# A nanobody against an RNA-binding S4 domain-containing protein

The nanobody covers a surface of strands and loops, with a small contribution from a helix, on an RNA-binding S4 domain-containing protein from Eubacteriales. This surface mixes acidic and basic side chains with exposed backbone and patches of nonpolar residues.

Target sequence: MGINMNTEKDEQLFKKRLLELARTAYNKNINTYTDFLTLNEISIFYSTKPELPDVKYELFGGFDGAERRILCFCGDSSVKAFSDYIACLKITPLNKKYSDDFSHRDFLGSIMNLGTTRGKIGDILVKDKEGYIYCESKLSYYLAENLEKIKHTNVRCEVIAGDAPALTPEFKEIKGSVASPRLDAVIALAFQSSRSSILSLISGGKVFVDGRLVESNSYQLKENETVSVRGYGKFIYNGLENQTKKGRYYVSLSKYI

Starting nanobody sequence: QVQLQESGGGLVQPGGSLRLSCAASGFPVILYRMSWVRQAPEKGLEWVSTITATNDEKYYKDSVKGRFTVSRDNAKNTLYLQMNSLKPEDAAQYYCARIKNGASSFTAGGFDLRGQGTQVTVSS

Backbone model:
């Protein structure tokens, strides 16, 4: 599905689906589930929450920190929300020495060619010519049996028993001077990018603060907020350290690398 | 030497406030789902609150919604529970816990790391 969820029609259809799922969970005391949601869809859910029945919910994408996540309306407190709902697949080349270099797009393209839908596929993590793919559990064995090649490389695809391997992101500490701790200025510092290019990302709906879409370039960041910039990466805003001699702000952030 | 160390407990009157701290060492606390759980005498562990990785969401047991706030500080690698309008039923040993990947956010089980706890006593 290549539909941009920023259209008013697509957003309203998604909100109706959320209401249906939440109402069912609330009224029938069962758990209901979406497919994997994008950051934009999750942000729409957050803005829609006041219109939904008062039912517990949980977002999970297979590991802590996942961007694409399934939303569960948790109407039945006696049932674990995600214990049997998300699986992780490990994809390794049969001969790593002669393997292609794989990108996220290479993995996704091969999976989609098997006739699956994007909503059944969560995050794809690529490391050392290997891939870890999160998906809805019902799809996992089909993928394990049928995913045999990425680009031109023969691969083995297997469901990982138990927990996915711990993926510990590394951080680069960045400190620098900005005129004010505005979203645009701090993003420009984090990625060493021009303010003008950052403004288009913010106005274009590519920037999320603590999971919420933010379209104001002048948004004032608060300590410990996490900023995700589609196409660039993410960082944690640690806060102000001091004012410089020219009245500028010296800020600290931890960038995911 | 991965560990969690709770502090900030004490004796408070009904309606009072306390702020619990949980200092983490050996891992960055912001990357994990973290929970507060509590145990009253002769009772099992009870889930209180969970904060998601990267701060997207905060979940609370119904009886503490509006009174308790979970948060954390990346620079100090510390988890907090601000407890306001305390009631006698809130008296318990409070623990912070790191949730094992794939475990529920709403239960007092499924964690792979827990601190020693800090005691909260509420008496008139």
């Amino acid at each position: 599905m290549g539909i941009n969820m920023n259209t008013e029609k697509d957003e309203q259809l998604f909100k109706k689906r959320l209401l249906e799922l939440a109402r069912t969970a609330y009224n029938k005391n069962i758990n209901t589930y979406t497919d994997f949601l994008t950051l934009n869809e999750i942000s729409i859910f957050y803005s829609t929450k006041p219109e939904l029945p008062d039912v517990k919910y949980e977002l999970f994408g297979g590991f802590d920190g996942a961007e694409r996540r399934i939303l569960c309306f948790c109407g039945d407190s006696s049932v674990k929300a995600f214990s049997d709902y998300i699986a992780c697949l490990k994809i390794t080349p049969l001969n790593k020495k002669y393997s292609d270099d794989f990108s996220h797009r290479d993995f996704l393209g091969s999976i989609m060619n098997l006739g699956t839908t994007r909503g059944k596929i969560g995050d794809i993590l690529v490391k050392d010519k290997e891939g870890y793919i999160y998906c809805e559990s019902k799809l996992s064995y089909y993928l394990a049996e049928n995913l045999e090649k990425i680009k031109h490389t023969n691969v083995r695809c297997e469901v990982i028993a138990g927990d996915a391997p711990a993926l510990t992101p590394e951080f680069k500490e960045i400190k620098g001077s900005v005129a004010s701790p505005r979203l645009d200025a701090v993003i420009a510092l984090a990625f060493q990018s021009s303010r003008s290019s950052i403004l288009s990302l913010i106005s274009g709906g590519k920037v999320f603060v603590d999971g919420r879409l933010v379209e104001s370039n002048s948004y004032q960041l608060k300590e410990n907020e996490t900023v995700s910039v589609r196409g660039y990466g993410k960082f944690i805003y640690n806060g102000l350290e001091n004012q410089t001699k020219k009245g500028r702000y010296y800020v600290s952030l931890s960038k995911y690398i | 030497q991965v560990q969690l160390q709770e502090s900030g407990g004490g004796l408070v009157q009904p309606g009072g406030s306390l702020r619990l701290s949980c200092a983490a060492s050996g891992f960055p606390v912001i990357l994990y789902r973290m929970s507060w759980v509590r145990q009253a005498p002769e009772k099992g562990l009870e889930w209180v609150s969970t904060i998601t990785a990267t701060n997207d969401e905060k979940y609370y047991k119904d009886s503490v919604k509006g009174r308790f706030t979970v948060s954390r500080d990346n620079a100090k690698n510390t988890l907090y529970l601000q407890m306001n309008s305390l009631k006698p039923e809130d008296a318990a040993q409070y623990y912070c816990a790191r949730i094992k990947n794939g475990a529920s956010s709403f239960t007092a089980g499924g964690f792979d790391l827990r601190g020693q706890g800090t005691q909260v006593t509420v008496s008139s």

All structures and binding effects here are computed predictions, and experiments might show something different. Residues are numbered sequentially along each chain, without an antibody numbering scheme, and CDR1, CDR2 and CDR3 are the nanobody's variable loops. Each mutant is made from, and compared with, the best design so far, called the incumbent. Mutations are always in the binder.

Mutant 1. F106N changes a CDR3 phenylalanine that rests against the target's Lys56, Tyr57, Glu58 and Cys74. All told, the F106N variant is predicted to bind the target much more weakly. It has no reliably modelled position on the target, so its contacts are unknown. A small polar amide probably cannot replace the broad surface of the ring.

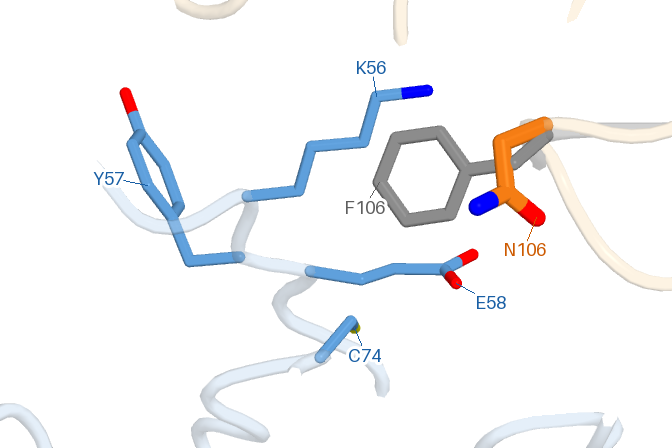
F106N overlaid on the incumbent's pose, with the old side chain gray, the new one orange, and target residues Lys56, Tyr57, Glu58 and Cys74 blue. Dashes in these pictures mark polar contacts in a single prediction; a bond that most other predictions lack is treated as absent in the text.

Mutant 2. I30T replaces a CDR1 isoleucine that touches the target's Ile236. The I30T variant is expected to show far weaker binding than the incumbent. No trustworthy complex emerges. Threonine keeps the branched shape but is shorter and carries a hydroxyl, which likely makes it a poor partner for a hydrocarbon side chain.

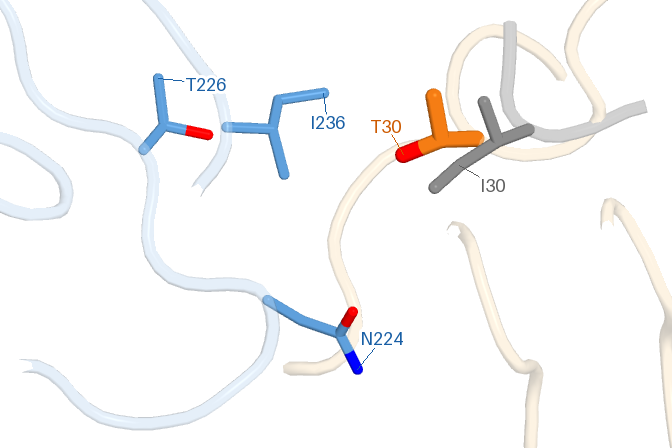
I30T beside target residues Asn224, Thr226 and Ile236.

Mutant 3. S105G alters a CDR3 serine that lies against the target's Glu58 and hydrogen bonds to it through both backbone and side chain. With S105G, the binder's predicted hold on the target loosens greatly. Its placement becomes uncertain. Glycine leaves no side chain to meet Glu58 and allows more backbone motion, either of which could unsettle the loop.

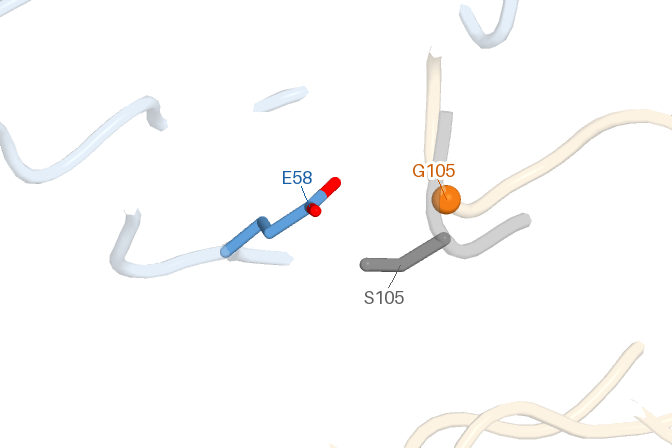
S105G with target residue Glu58.

Mutant 4. R33E reverses a charge in CDR1. The binder's Arg33 forms salt bridges with the target's Glu58 and Asp64, leans on Phe60 and Asp64, and hydrogen bonds to Asp64 through its backbone. All told, the R33E variant is computed to bind much more weakly. Its contacts cannot be assigned, but the likely cost is the loss of arginine's attraction to this acidic patch, perhaps compounded by repulsion.

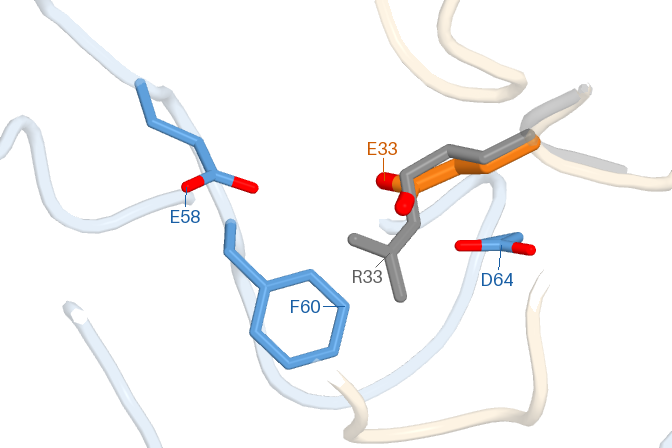
R33E overlaid on the incumbent's pose, near target residues Glu58, Phe60 and Asp64.

Mutant 5. S105R puts a long, positive side chain in place of the serine bonded to the target's Glu58. The S105R variant is predicted to show far weaker binding than the incumbent. The modelling settles on no dependable arrangement. Opposite charges help only when geometry lets them meet, and arginine may be too large for a position whose backbone already sits against Glu58.

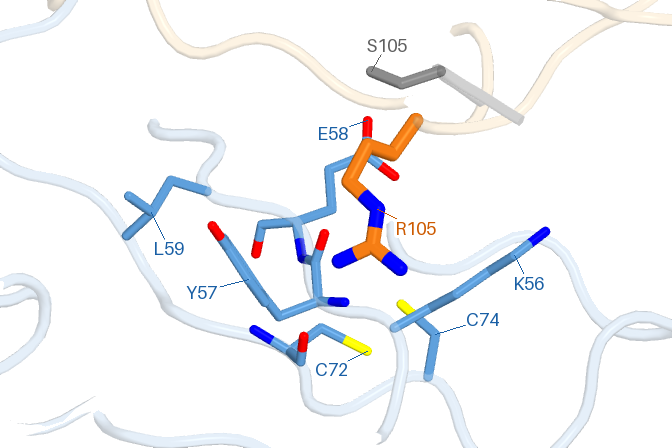
S105R overlaid on the incumbent's pose, with target residues including Lys56, Tyr57, Glu58 and Leu59.

Mutant 6. K100N changes a CDR3 lysine that makes no consistent contact with the target. With K100N, the modelled hold of the binder loosens sharply. The mutant cannot be placed with confidence, and direct contacts do not explain the result. The lysine might support the loop's shape or supply a useful charge at a distance.

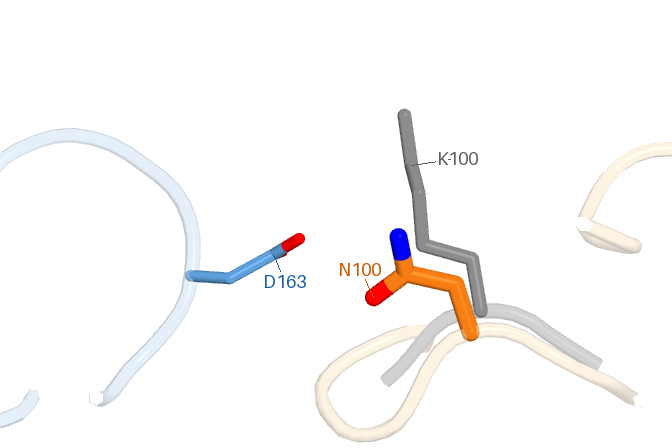
K100N overlaid on the incumbent's pose, with target residue Asp163.

Mutant 7. I30L swaps the isoleucine next to the target's Ile236 for its isomer. All told, the I30L variant is predicted to bind more weakly, although the drop is smaller than with threonine. Its binding geometry is also unresolved. Together the two mutants suggest that nonpolar character helps here, and that the position of the side chain's branch matters as well.

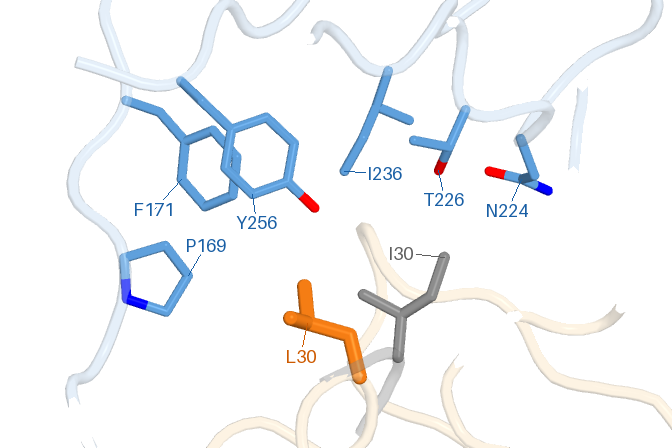
I30L among target residues including Pro169, Phe171, Ile236 and Tyr256.

Mutant 8. R33D places a short acidic side chain where arginine pairs with the target's Glu58 and Asp64. The R33D variant is expected to show much weaker binding than the incumbent. There is no credible structure to inspect. As with glutamate, a negative group seems ill suited to these acidic neighbours, and shortening it brings no rescue.

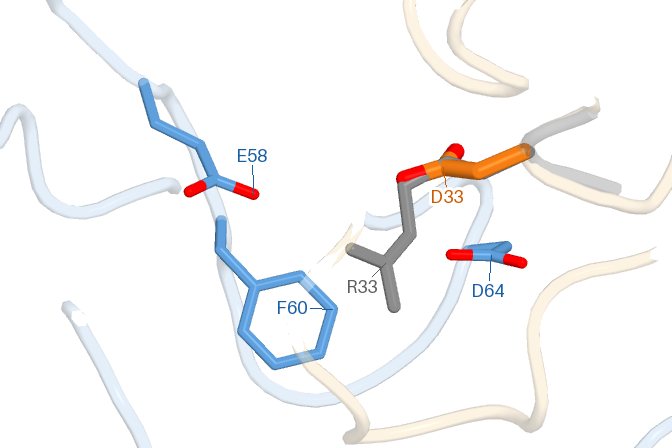
R33D overlaid on the incumbent's pose, beside target residues Glu58, Phe60 and Asp64.

Mutant 9. L31Y changes a CDR1 leucine nestled against the target's Pro169, Phe171 and Tyr256. With L31Y, the binder's computed hold on the target loosens a great deal. Where the mutant would sit is unclear. This largely nonpolar patch may not accommodate tyrosine's rigid ring, its hydroxyl, or both.

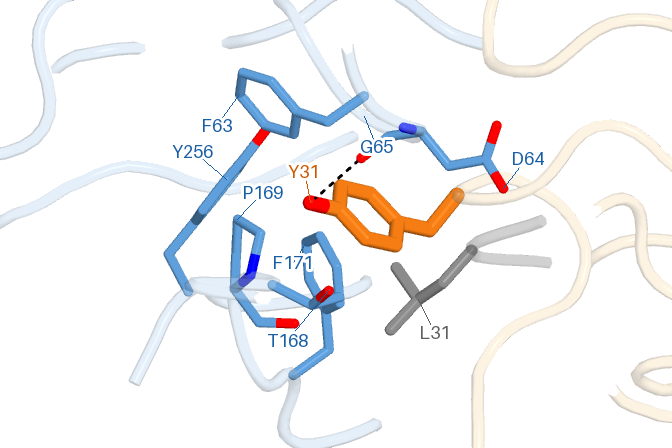
L31Y with target residues including Pro169, Phe171 and Tyr256.

Mutant 10. E57Q neutralizes a CDR2 glutamate that forms salt bridges with the target's Lys49 and Arg212, touches Tyr46 and Tyr57, and hydrogen bonds to Tyr57. All told, the E57Q variant is predicted to bind far more weakly. No reliable contacts can be read. Because glutamine is nearly the same size, the lost charge is the likeliest cause, though its hydrogen bonding also differs.

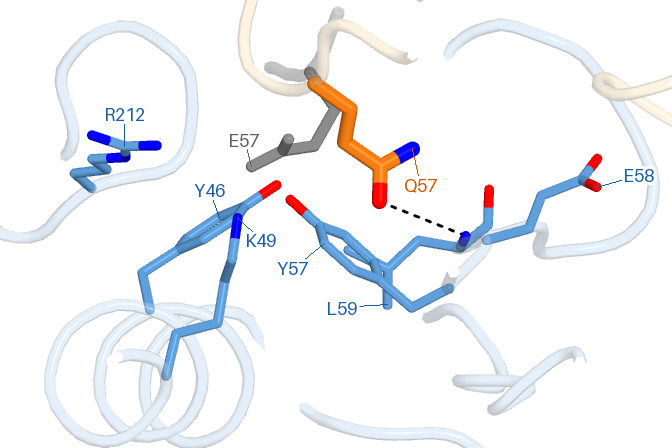
E57Q among target residues including Tyr46, Lys49, Tyr57 and Arg212.

Mutant 11. N101D turns an amide into an acid in CDR3, where Asn101 hydrogen bonds to the target's backbone at Gly62 and Asp64 and contacts Phe63. The N101D variant is expected to show far weaker binding than the incumbent. The complex is poorly defined. Aspartate's side chain cannot donate hydrogen bonds to backbone carbonyls, and it brings negative charge near Asp64, so both effects may contribute.

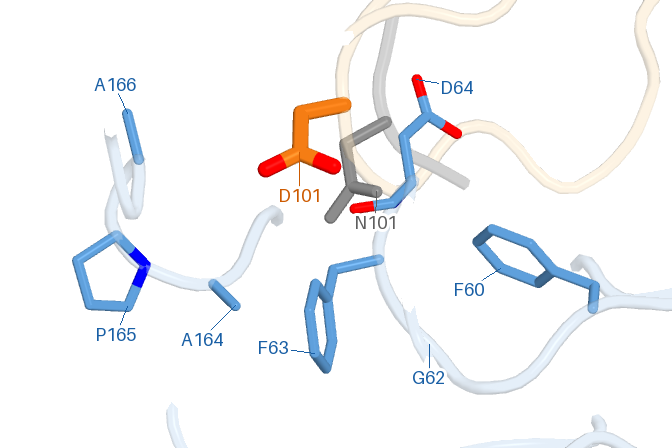
N101D overlaid on the incumbent's pose, with target residues including Gly62, Phe63 and Asp64.

Mutant 12. R33S substitutes a small, neutral residue for the arginine that reaches the target's Glu58, Phe60 and Asp64. With R33S, the predicted hold on the target loosens severely. Again the binder finds no convincing position. Since serine adds no negative charge, repulsion alone cannot account for the results at this site, and arginine's own charge and reach appear to matter.

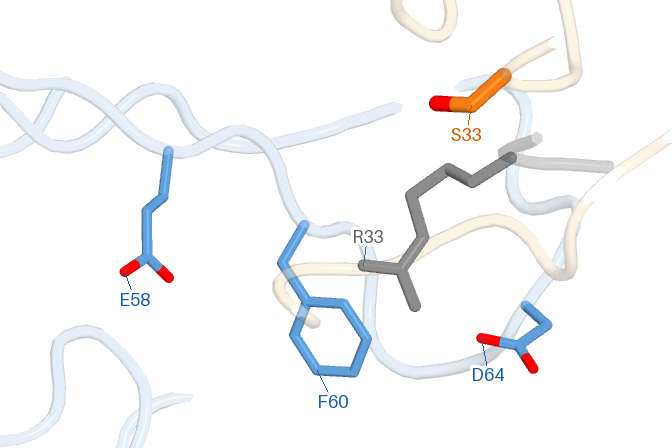
R33S near target residues Glu58, Phe60 and Asp64.

Mutant 13. A103W puts tryptophan in place of a CDR3 alanine that only grazes the target's Glu58. All told, the A103W variant is predicted to bind much more strongly, and it becomes the incumbent. Trp103 lies against the target's Lys80. Elsewhere, the binder's Thr54 gains contact and a hydrogen bond with target Arg69, and its Asn55 bonds to target Asp210. The binder loses the salt bridge from Glu57 to target Arg212 and the bond from Asn101 to target Gly62. The large ring plausibly helps by covering lysine's hydrocarbon stem, though the wider adjustments may share in the gain.

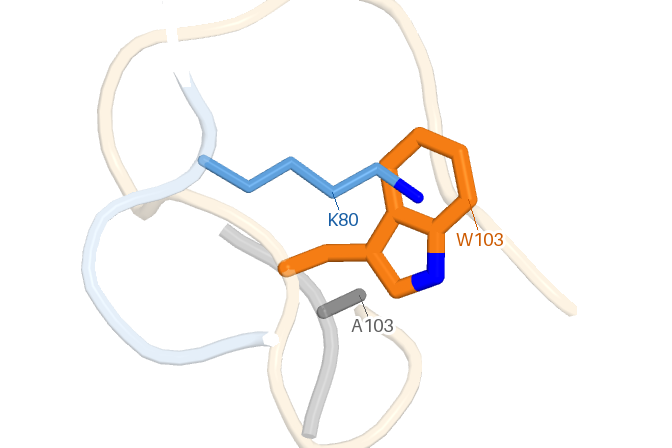
A103W with target residue Lys80.

Mutant 14. L31F, added to the A103W design, replaces the leucine that meets the target's Pro169, Phe171 and Tyr256. The L31F variant is expected to show weaker binding than the incumbent. Phe31 keeps those neighbours and also touches the target's Glu170, so lost contacts do not explain the decline. Taken with the tyrosine mutant, this suggests that leucine's shape fits better than a bulkier, flat ring.

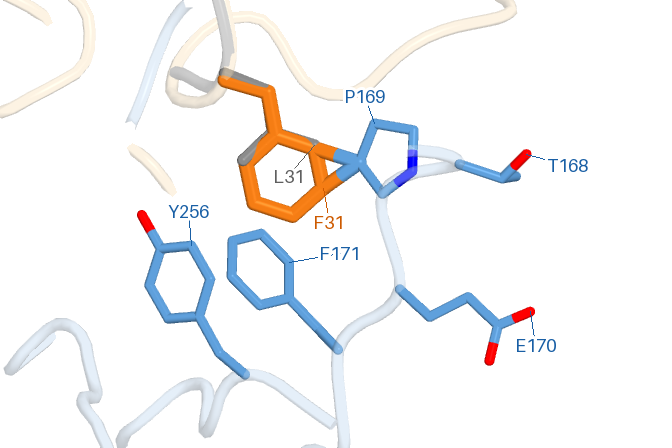
L31F beside target residues Thr168, Pro169, Glu170, Phe171 and Tyr256.

Mutant 15. S105V, also made on the A103W design, replaces the serine whose backbone and hydroxyl both bond to the target's Glu58. With S105V, the binder's predicted hold tightens, making A103W+S105V the incumbent. Val105 keeps the backbone bond and presses its side chain against Glu58. The binder's Arg33 gains contact with target Phe60 but loses its salt bridge to Glu58, while binder Glu57 recovers its bridge to target Arg212. The binder's Thr54 picks up target Thr226, giving up contact with Gly65 and its bond to Arg69. The hydroxyl thus appears dispensable in this background. Compact, branched valine may supply packing and stiffness that glycine lacks, without arginine's bulk.

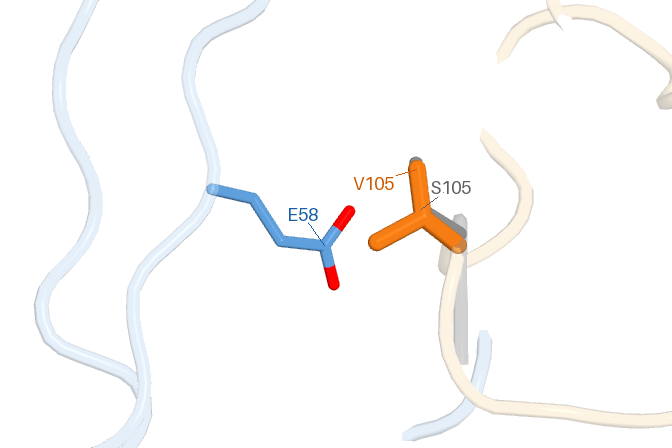
S105V beside target residue Glu58.

Mutant 16. A53N, made on A103W+S105V, enlarges a CDR2 alanine that sits against the target's Asp64. All told, the A53N variant is computed to bind far more weakly, and the incumbent stands. Asn53 still touches Asp64. The binder's Gly102 gains backbone hydrogen bonds with target Phe82 and Ser83, and its Phe106 reaches target Cys74. However, binder residues Leu31 and Thr54 lose contact with target Tyr256 and Thr226 respectively, and binder Asp56 loses its bond to the target backbone at Gly211. The larger side chain may shift the whole binder, at a cost the new contacts do not repay.

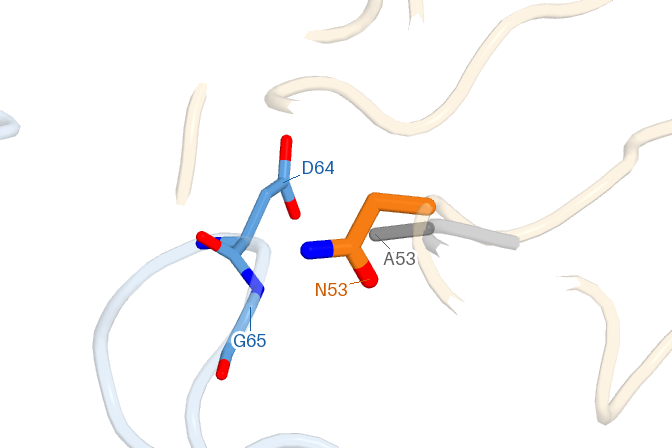
A53N with target residues Asp64 and Gly65.

The best design in the series is A103W+S105V. It is predicted to bind far more strongly than the starting nanobody, and its interface is modelled with confidence.

Final nanobody sequence: QVQLQESGGGLVQPGGSLRLSCAASGFPVILYRMSWVRQAPEKGLEWVSTITATNDEKYYKDSVKGRFTVSRDNAKNTLYLQMNSLKPEDAAQYYCARIKNGWSVFTAGGFDLRGQGTQVTVSS

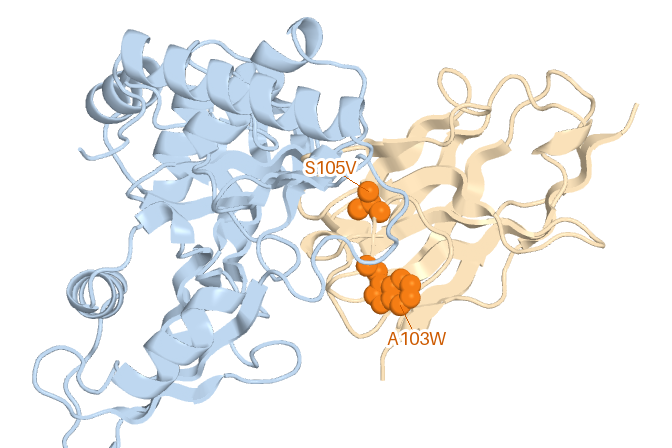
The whole final complex, with the target pale blue, the binder pale orange, and the side chains of Trp103 and Val105 as orange spheres.

Against this target, the predictions favor closely fitted aliphatic residues in CDR1: isoleucine at binder position 30 for the target's Ile236, and leucine at 31 for its Pro169, Phe171 and Tyr256. They also favor locally matched charges, with arginine at 33 facing the target's Asp64 and glutamate at 57 facing its Arg212. Position 53 does better with small alanine than with asparagine.

In CDR3, the predictions favor a neutral hydrogen bond donor, asparagine, at 101 and compact valine at 105 against the target's Glu58. Aromatic rings suit positions 103 and 106, with tryptophan covering the target's Val79 and Lys80 and phenylalanine lying along its strand from Lys56 to Glu58. Lysine at 100 is preferred to asparagine despite having no steady partner.

The changes to avoid, on these predictions, are removing the charge at 33 or 57, placing acids at 33 or 101, putting rings at 31, and using small polar residues at 30 or 106. At 105, both glycine and arginine are disfavored. Throughout, the predicted preferences seem to depend more on each side chain's fit to its own patch than on simply adding contacts.